# Redesigning a minibinder against a mycobacterial DUF4232 protein

The starting design is a 66-residue minibinder that lays its first strand alongside a strand of its target, a DUF4232 domain-containing protein from Mycobacterium. Backbone hydrogen bonds join the two, and three more binder strands add side-chain contacts. All structures and binding effects described here come from computation, not laboratory measurement.

Target sequence: MGHRGVTLIFTLAGGAEPCTIAGYAGVDSGAGGPLVHARPTPRGYLGGLPAGVNVAPAVILSISTQGQAIVEGIAVDGEGKPCPTYTDLLVNPPGTTNVVTVSATIEACELQVHPVTAV

Starting binder sequence: VIKIRSFELEKEIPIRMKDDDGYYDITIIIFKSDNDNYLLIIKTDDENKIFYLDKDELIEKLKKLL

Structure prediction before any mutation:
């Protein structure tokens, strides 16, 4: 099941000033099947925020600090049909509208995205 | 100005550990990029520790953990 989870790493472009991101990236499925909009979740089967914590701290992106967010694939069709395998994701960082196509393989009928946390 | 890269899930390994206070469970979650960088998540009941590592650093971190 190496294709049921993807994590996204958000970094500053070289030479950019540090900035702050907080909350949830937008994540849509790309090539491979019907459009799926990822649902925000504070936690899933690959982890997440501690129990009772529903708000992640803001992340300062800098030369030394990146953001990360897990995207989980959920195979919940109820009728035994195979889920599509997507080969990219359409991602916008939290608080932005610029969409980036990210190469990633994920088999999913539904998608969930975790909040961005520092790494 | 924000770049986005993906790391794909490679391994999810539940392990029971022991320290001075007794046994506790962790899950080691490893994501790998196509340029041999890794994201290591050490998940416990209380917290997740997240490390962005190259291959040699990953091996050393795992050796110290286990």
């Amino acid at each position: 099941m190496g294709h049921r989870g993807v994590t996204l790493i958000f970094t500053l472009a070289g030479g950019a000033e540090p900035c702050t991101i907080a909350g949830y990236a937008g994540v849509d499925s790309g090539a491979g099947g019907p459009l799926v909009h990822a649902r925000p979740t504070p936690r899933g089967y690959l982890g997440g925020l501690p129990a009772g914590v529903n708000v992640a701290p803001a992340v300062i992106l800098s030369i030394s600090t990146q953001g990360q967010a897990i995207v989980e694939g959920i195979a919940v069709d109820g009728e035994g049909k195979p889920c599509p395998t997507y080969t990219d994701l359409l991602v916008n960082p939290p608080g932005t509208t610029n969409v980036v196509t990210v190469s990633a393989t994920i088999e999913a009928c539904e998608l969930q995205v975790h909040p961005v946390t520092a790494v | 100005v924000i770049k986005i890269r993906s790391f794909e899930l490679e391994k999810e390994i539940p392990i029971r550990m022991k320290d001075d206070d007794g046994y506790y469970d962790i899950t080691i979650i490893i994501f790998k990029s196509d340029n041999d960088n890794y994201l290591l998540i050490i998940k416990t009941d209380d917290e997740n520790k997240i490390f962005y590592l190259d291959k040699d650093e990953l091996i050393e971190k795992l050796k110290k953990l286990l």

Each step makes several substitutions in the reference, meaning the best design so far. Substitutions are always in the binder, and target residues are identified as such.

## The paired strand and its neighbours

Were the binder to carry I2T, F7V, F31Y and N48L, how would it fare? I2 sits against target F10, C19, L61 and P93, F7 against target T7 and I9, and F31 against target V6 and T7, while N48 hydrogen-bonds to the target's G48 backbone.

It is predicted to bind far worse than the reference, and no reliable pose emerges. Polar threonine in a hydrophobic pocket is a plausible cause, though any of the substitutions could contribute.

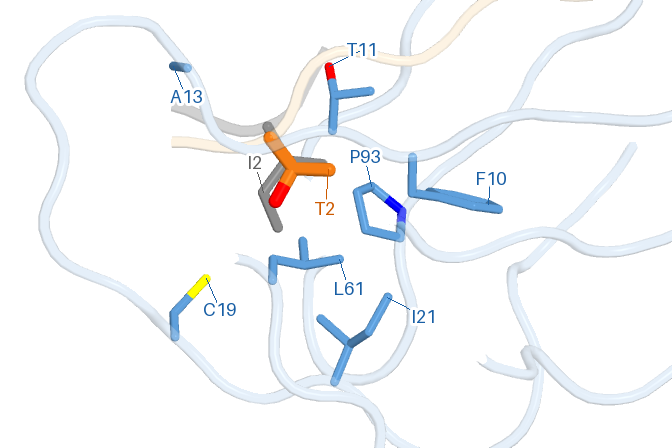
I2T near target F10, C19, L61 and P93, with the old side chain gray, the new one orange and target residues blue. Dashes in these pictures mark polar contacts in a single prediction; the text counts only contacts that most of the models share.

Are I2A, S6A and L9F favourable? I2 occupies that pocket, S6 hydrogen-bonds to the target's S103 backbone, and L9 touches target G5 and L46.

No, they are predicted to be unfavourable. A2 only grazes target T11, A13 and L61, and A6 has no hydroxyl for the hydrogen bond. F9 keeps the leucine's contacts, so suspicion falls on the alanines.

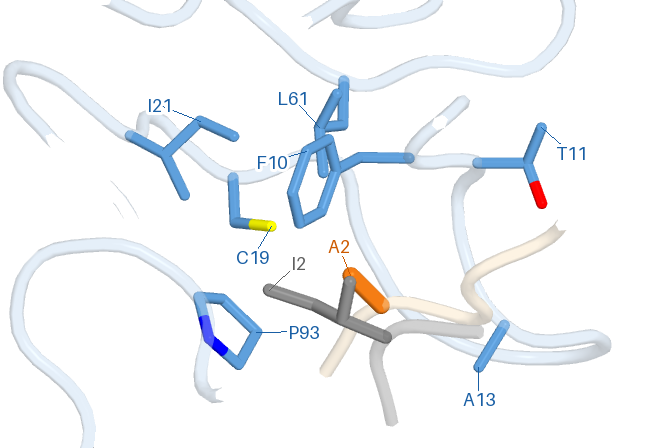
I2A near target F10, C19, L61 and P93.

Do V1S, K3N and I41R help or hurt? V1 and K3 pair through their backbones with target A13 and T11 respectively, and I41, on the third strand, rests on target I70.

They help, by prediction, and this design becomes the reference. S1 and N3 preserve the pairing. R41 still touches target I70 and adds hydrogen bonds to target T7 and Q68. Arginine's long stem and polar tip seem suited to this mixed surface, although its effect is not isolated.

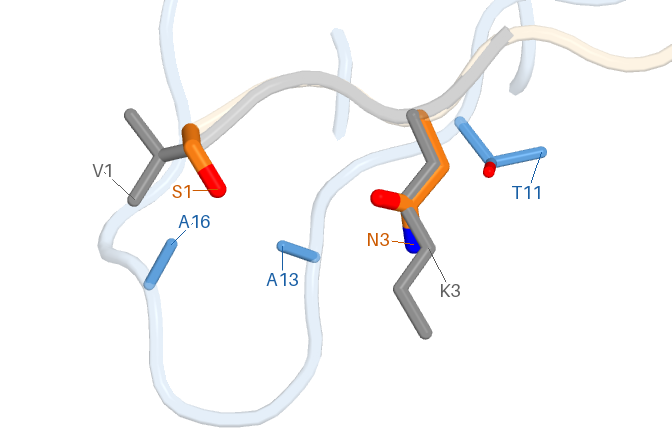
K3N and V1S beside target T11, A13 and A16.

Is a variant with I4L, I29M, F31V and R41W better, worse or the same? I4 nestles among target L8, F10, V91, P93, V100 and V102. I29 touches target L46, F31 covers target V6 and T7, and R41 makes its new hydrogen bonds.

Its predicted binding is far worse, and the pose is too uncertain to read. Leucine branches differently from isoleucine and may fit poorly, while tryptophan cannot reproduce arginine's bonding.

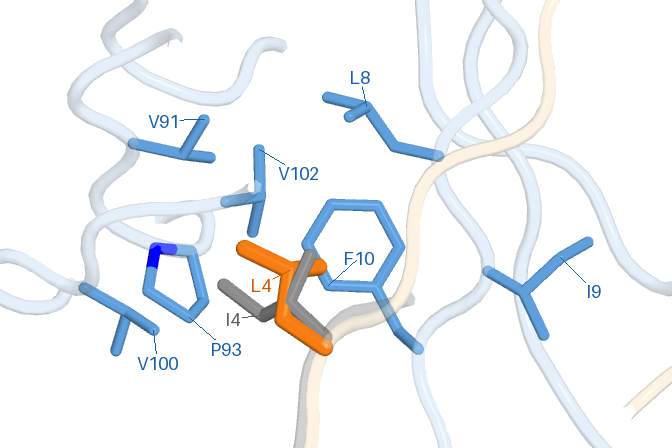
I4L among target L8, F10, V91, P93, V100 and V102.

## The sheet face and the target's Y45 loop

Do I29F and Y52L damage binding? I29, on the second strand, touches target L46, and Y52, on the fourth, now only brushes target Q66.

They don't; predicted binding improves, making this the reference. F29 reaches target Y45 as well as L46, and L52 settles against target I9 and V119. Both add hydrophobic contact, and either could account for the gain.

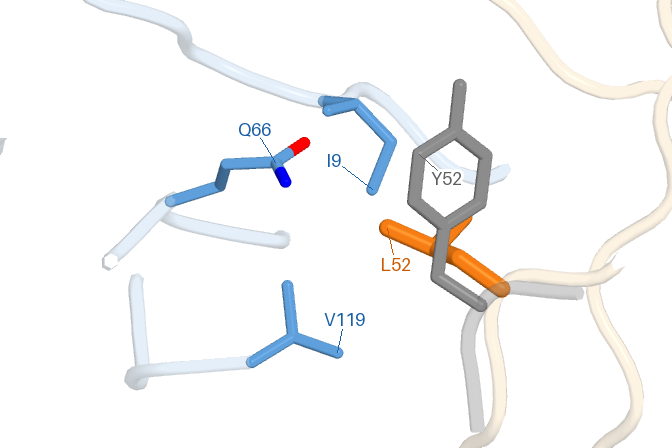
Y52L near target I9, Q66 and V119.

True or false: do F29E and R41F strengthen binding? F29 lies against target Y45 and L46, and R41 links target T7 and Q68.

False; computed binding gets much weaker. E29 retains only target L46, and F41 touches target Q68 and I70 without hydrogen bonds. L52 also loses its packing. Putting a charge on a hydrophobic patch and removing polar bonds are both likely costs.

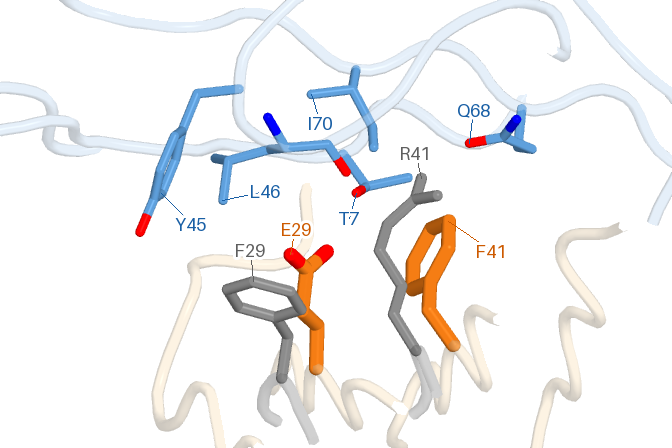
R41F and F29E near target T7, Y45, L46, Q68 and I70.

How would the binder fare with I2V, N3S, E12L and L52I? I2 fills its pocket, N3 touches target A13, E12 hydrogen-bonds to target Y45, and L52 spans target I9 and V119.

Likely worse than the reference. V2 no longer reaches target C19, S3 loses target A13, L12 gives up target Y45, and I52 loses target V119. R41's bonds to target T7 and Q68 also disappear, so the cost may be spread over several sites.

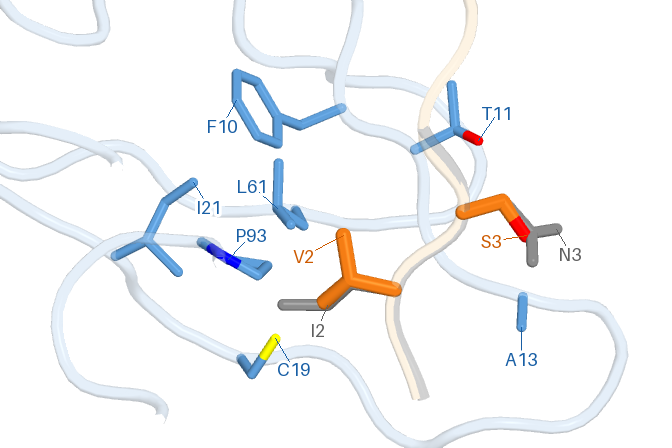
I2V and N3S near target F10, A13, C19, L61 and P93.

## Pockets and surfaces along the first strand

Could I4F and E12W be favourable? I4 sits in the hydrophobic cluster that includes target L8, and E12 bonds to target Y45.

No, they are predicted to be strongly unfavourable. F4 keeps most of the cluster but misses target L8, and W12 trades target Y45 for target M1. The ring at position 4 may seat poorly, though the lost hydrogen bond could also matter.

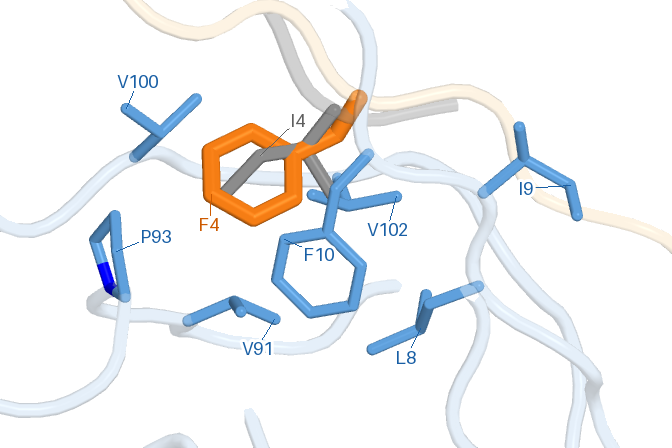
I4F among target L8, F10, V91, P93, V100 and V102.

Do S6V, N37E and L39I help or hurt? S6 bonds to the target's S103 backbone, N37 has no lasting contact, and L39 touches target T7 and I9.

Neither, in the prediction, so the reference stays. V6 packs against target V6 and V102, perhaps making up for the lost hydrogen bond. E37 stays clear, I39 keeps only target T7, and L52 loses its packing without evident cost.

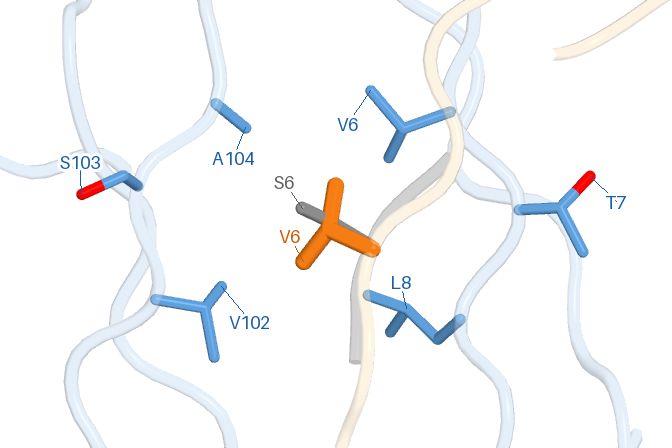
S6V near target V6, V102 and S103.

Is the N3V, R5L and F7L variant better, worse or the same? The original residues pair through their backbones with target T11, I9 and T7 respectively. N3 also touches target A13, and F7 target I9.

Predicted binding is about the same, and nothing is carried forward. The backbone bonds all survive, and L7 still touches target I9. These positions probably tolerate change because their main contribution comes from the backbone.

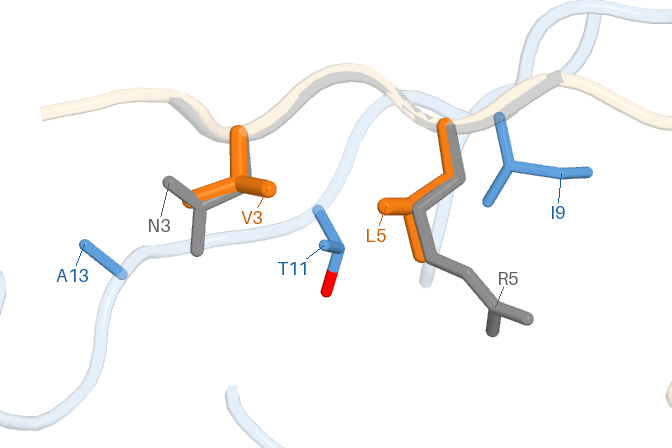
N3V and R5L beside target I9, T11 and A13.

Do I2T and R41D damage binding? I2 is enclosed by target F10, C19, L61 and P93, while R41 engages target T7, Q68 and I70.

They do; predicted binding suffers greatly, with no dependable pose. Threonine is smaller and more polar than isoleucine, and aspartate is probably too short to replace arginine. Either might be enough.

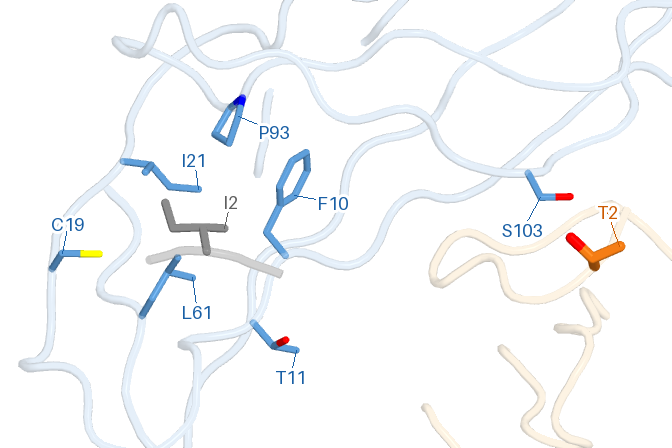
I2T laid onto the earlier design's pose, near target F10, C19, L61 and P93.

True or false: do F7I, F29I and I50M strengthen binding? F7 touches target I9, F29 covers target Y45 and L46, and I50 meets target Q68 and V119.

False; modelled binding is far weaker. I7 keeps the old contacts, but I29 makes no lasting ones and M50 loses target V119. E12 also lets go of target Y45, suggesting that a loosened hold on that loop contributes.

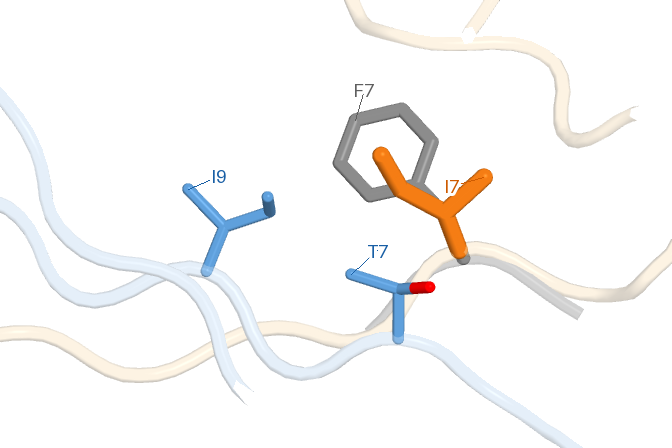
F7I beside target T7 and I9.

Were the binder to carry I4R and L9V, how would it compare? I4 is tucked into its hydrophobic cluster, and L9 pairs with and packs against target G5.

Likely far worse than the reference, and no trustworthy pose is found. Burying arginine's charge among nonpolar side chains is the probable problem, although L9V is not tested separately.

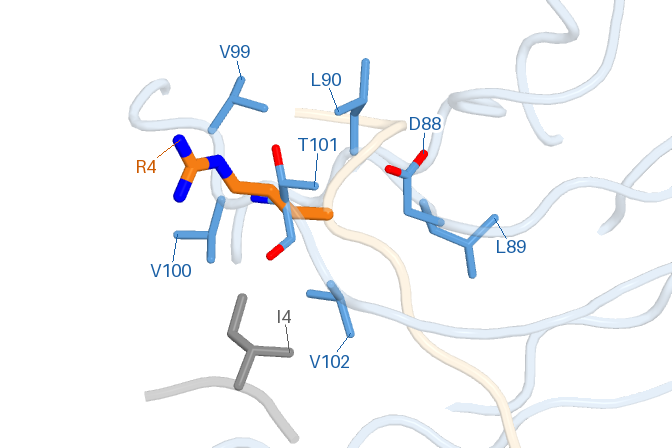
I4R laid onto the earlier design's pose, near target L89, V100 and V102.

Are S1V, N3Q and I4Y favourable? S1 and N3 pair with target A13 and T11, and I4 reaches through its cluster to target L8.

No, the prediction is strongly unfavourable. V1 and Q3 keep the pairing, and valine already occupied position 1 in the starting design. Y4, like phenylalanine earlier, misses target L8, which points to a pocket ill suited to aromatic rings.

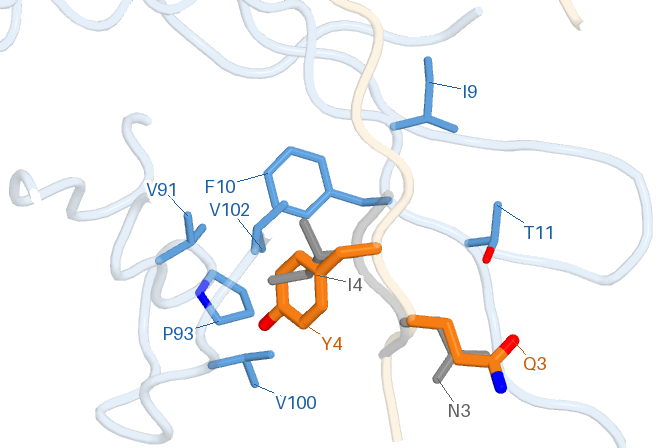
I4Y and N3Q near target F10, T11, V91, P93, V100 and V102.

## Around the target's T7 and Q68, and the interface rim

Do F7Y, T27I, N48I and I50T help or hurt? F7 touches target I9, T27 has no lasting contact, N48 now bonds to the target's L46 backbone, and I50 meets target Q68 and V119.

They are predicted to help, and this design becomes the reference. Y7 keeps the old contacts, I27 reaches target Y45, and I48 rests on target G47. T50 holds its packing and adds a hydrogen bond to target Q68. Extra loop coverage and a polar partner for the glutamine may share the credit.

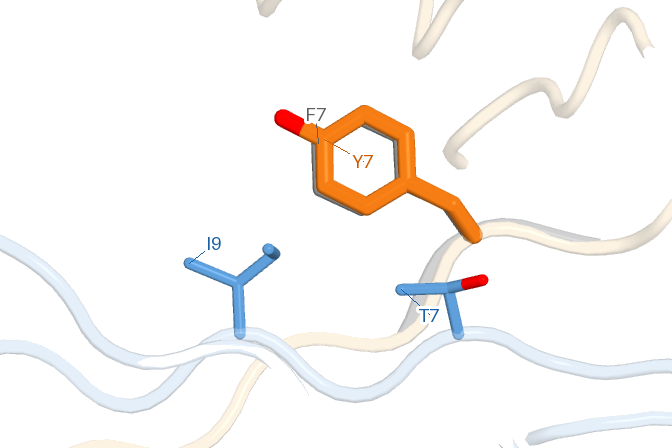
F7Y beside target T7 and I9.

Is the binder better, worse or the same with N3T, F31M, R41F and L52Y? N3 touches target A13, F31 target V6 and T7, and L52 target I9 and V119. R41 bonds to target T7 and Q68.

Far worse, by prediction. M31 and Y52 preserve their contacts, but T3 loses target A13, F41 cannot make arginine's hydrogen bonds, and T50 disengages. Losing the polar network around target Q68 is a likely explanation.

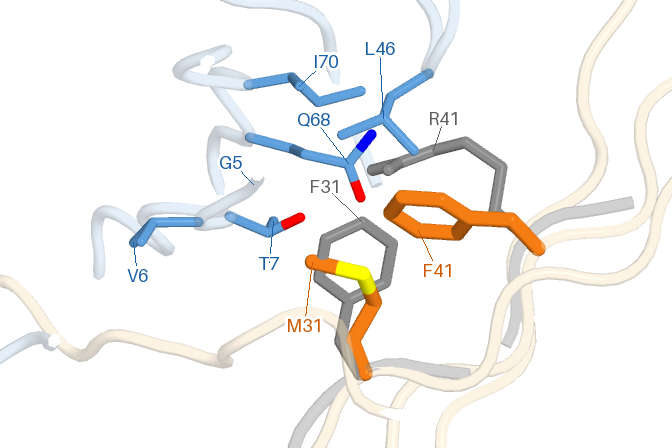
R41F and F31M near target V6, T7, Q68 and I70.

Do E10I and D34K damage binding? Neither E10, on the first strand, nor D34, in a loop, touches the target consistently.

They don't; predicted binding is about the same, and the reference stands. I10 stays clear and K34 only brushes target S103, so these positions appear peripheral.

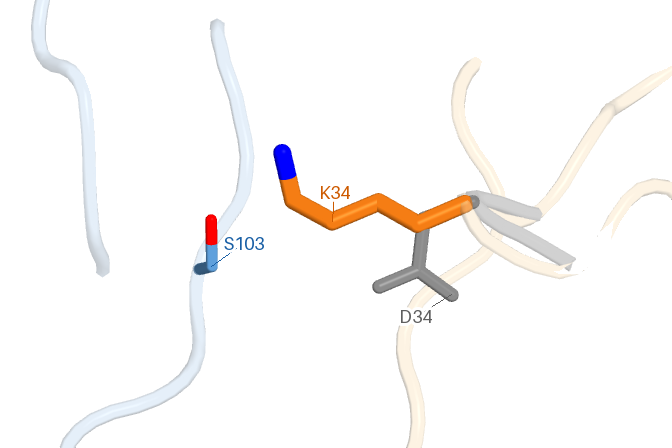
D34K near target S103.

True or false: do R5K, L9F, L39I and D54N strengthen binding? R5 pairs with target I9 and L9 with target G5. L39 touches target T7 and I9, and D54 has no lasting contact.

False; predicted binding is essentially unchanged, and the reference is kept. The pairing and position 39's contacts persist. F9 and F31 pick up target L46 while I27 loses target Y45, changes that may offset each other.

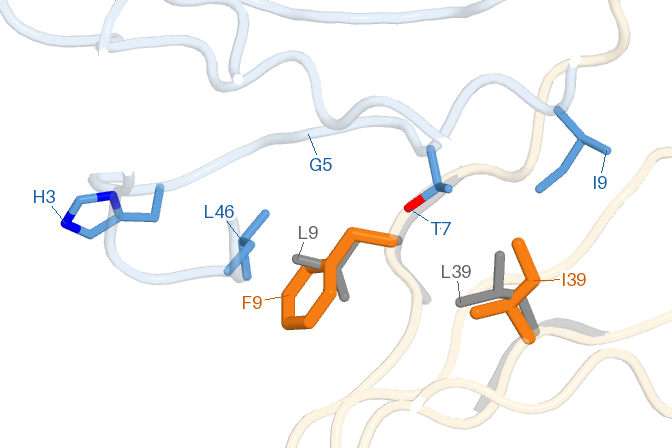
L9F and L39I near target G5, T7, I9 and L46.

## The resulting interface

The best design carries V1S, K3N, F7Y, T27I, I29F, I41R, N48I, I50T and Y52L. It is predicted to bind far better than the starting design, and its modelled interface is confident.

Final binder sequence: SINIRSYELEKEIPIRMKDDDGYYDIIIFIFKSDNDNYLLRIKTDDEIKTFLLDKDELIEKLKKLL

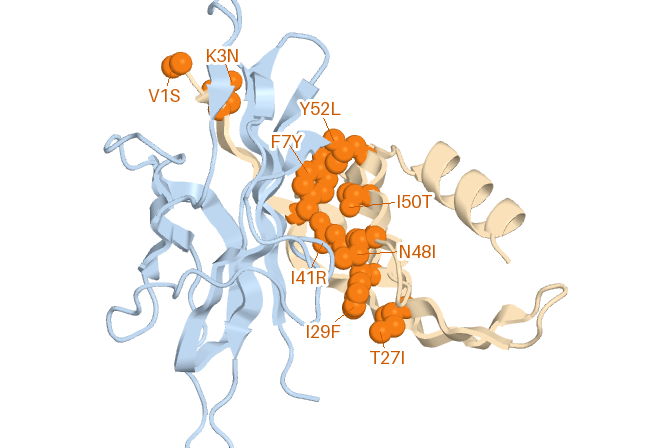
The whole final complex, with the target pale blue, the binder pale orange and side chains that differ from the start as orange spheres.

## What this target wants from a binder

Because substitutions always came in groups, the preferences at single positions are inferences. The predictions favour a first strand that pairs with the target from G5 to A13, anchored by isoleucines at binder positions 2 and 4. Every variant that shrinks position 2, or puts leucine, an aromatic ring or arginine at position 4, fares worse. Positions 3, 5 and 7 are more forgiving.

On the sheet face, the predictions favour hydrophobic cover for the target's Y45 loop from F29, I27 and I48, with E12 hydrogen-bonding to target Y45. F31, L39 and L52 supply nonpolar packing along target V6, T7, I9 and V119. Target Q68 appears to want polar partners: long R41, which also bonds to target T7, and small T50.

The predictions argue against aromatic or acidic residues at position 41, and against trading F29 for a smaller or charged side chain. Positions 10, 34, 37 and 54 make little or no contact and appear freer to vary.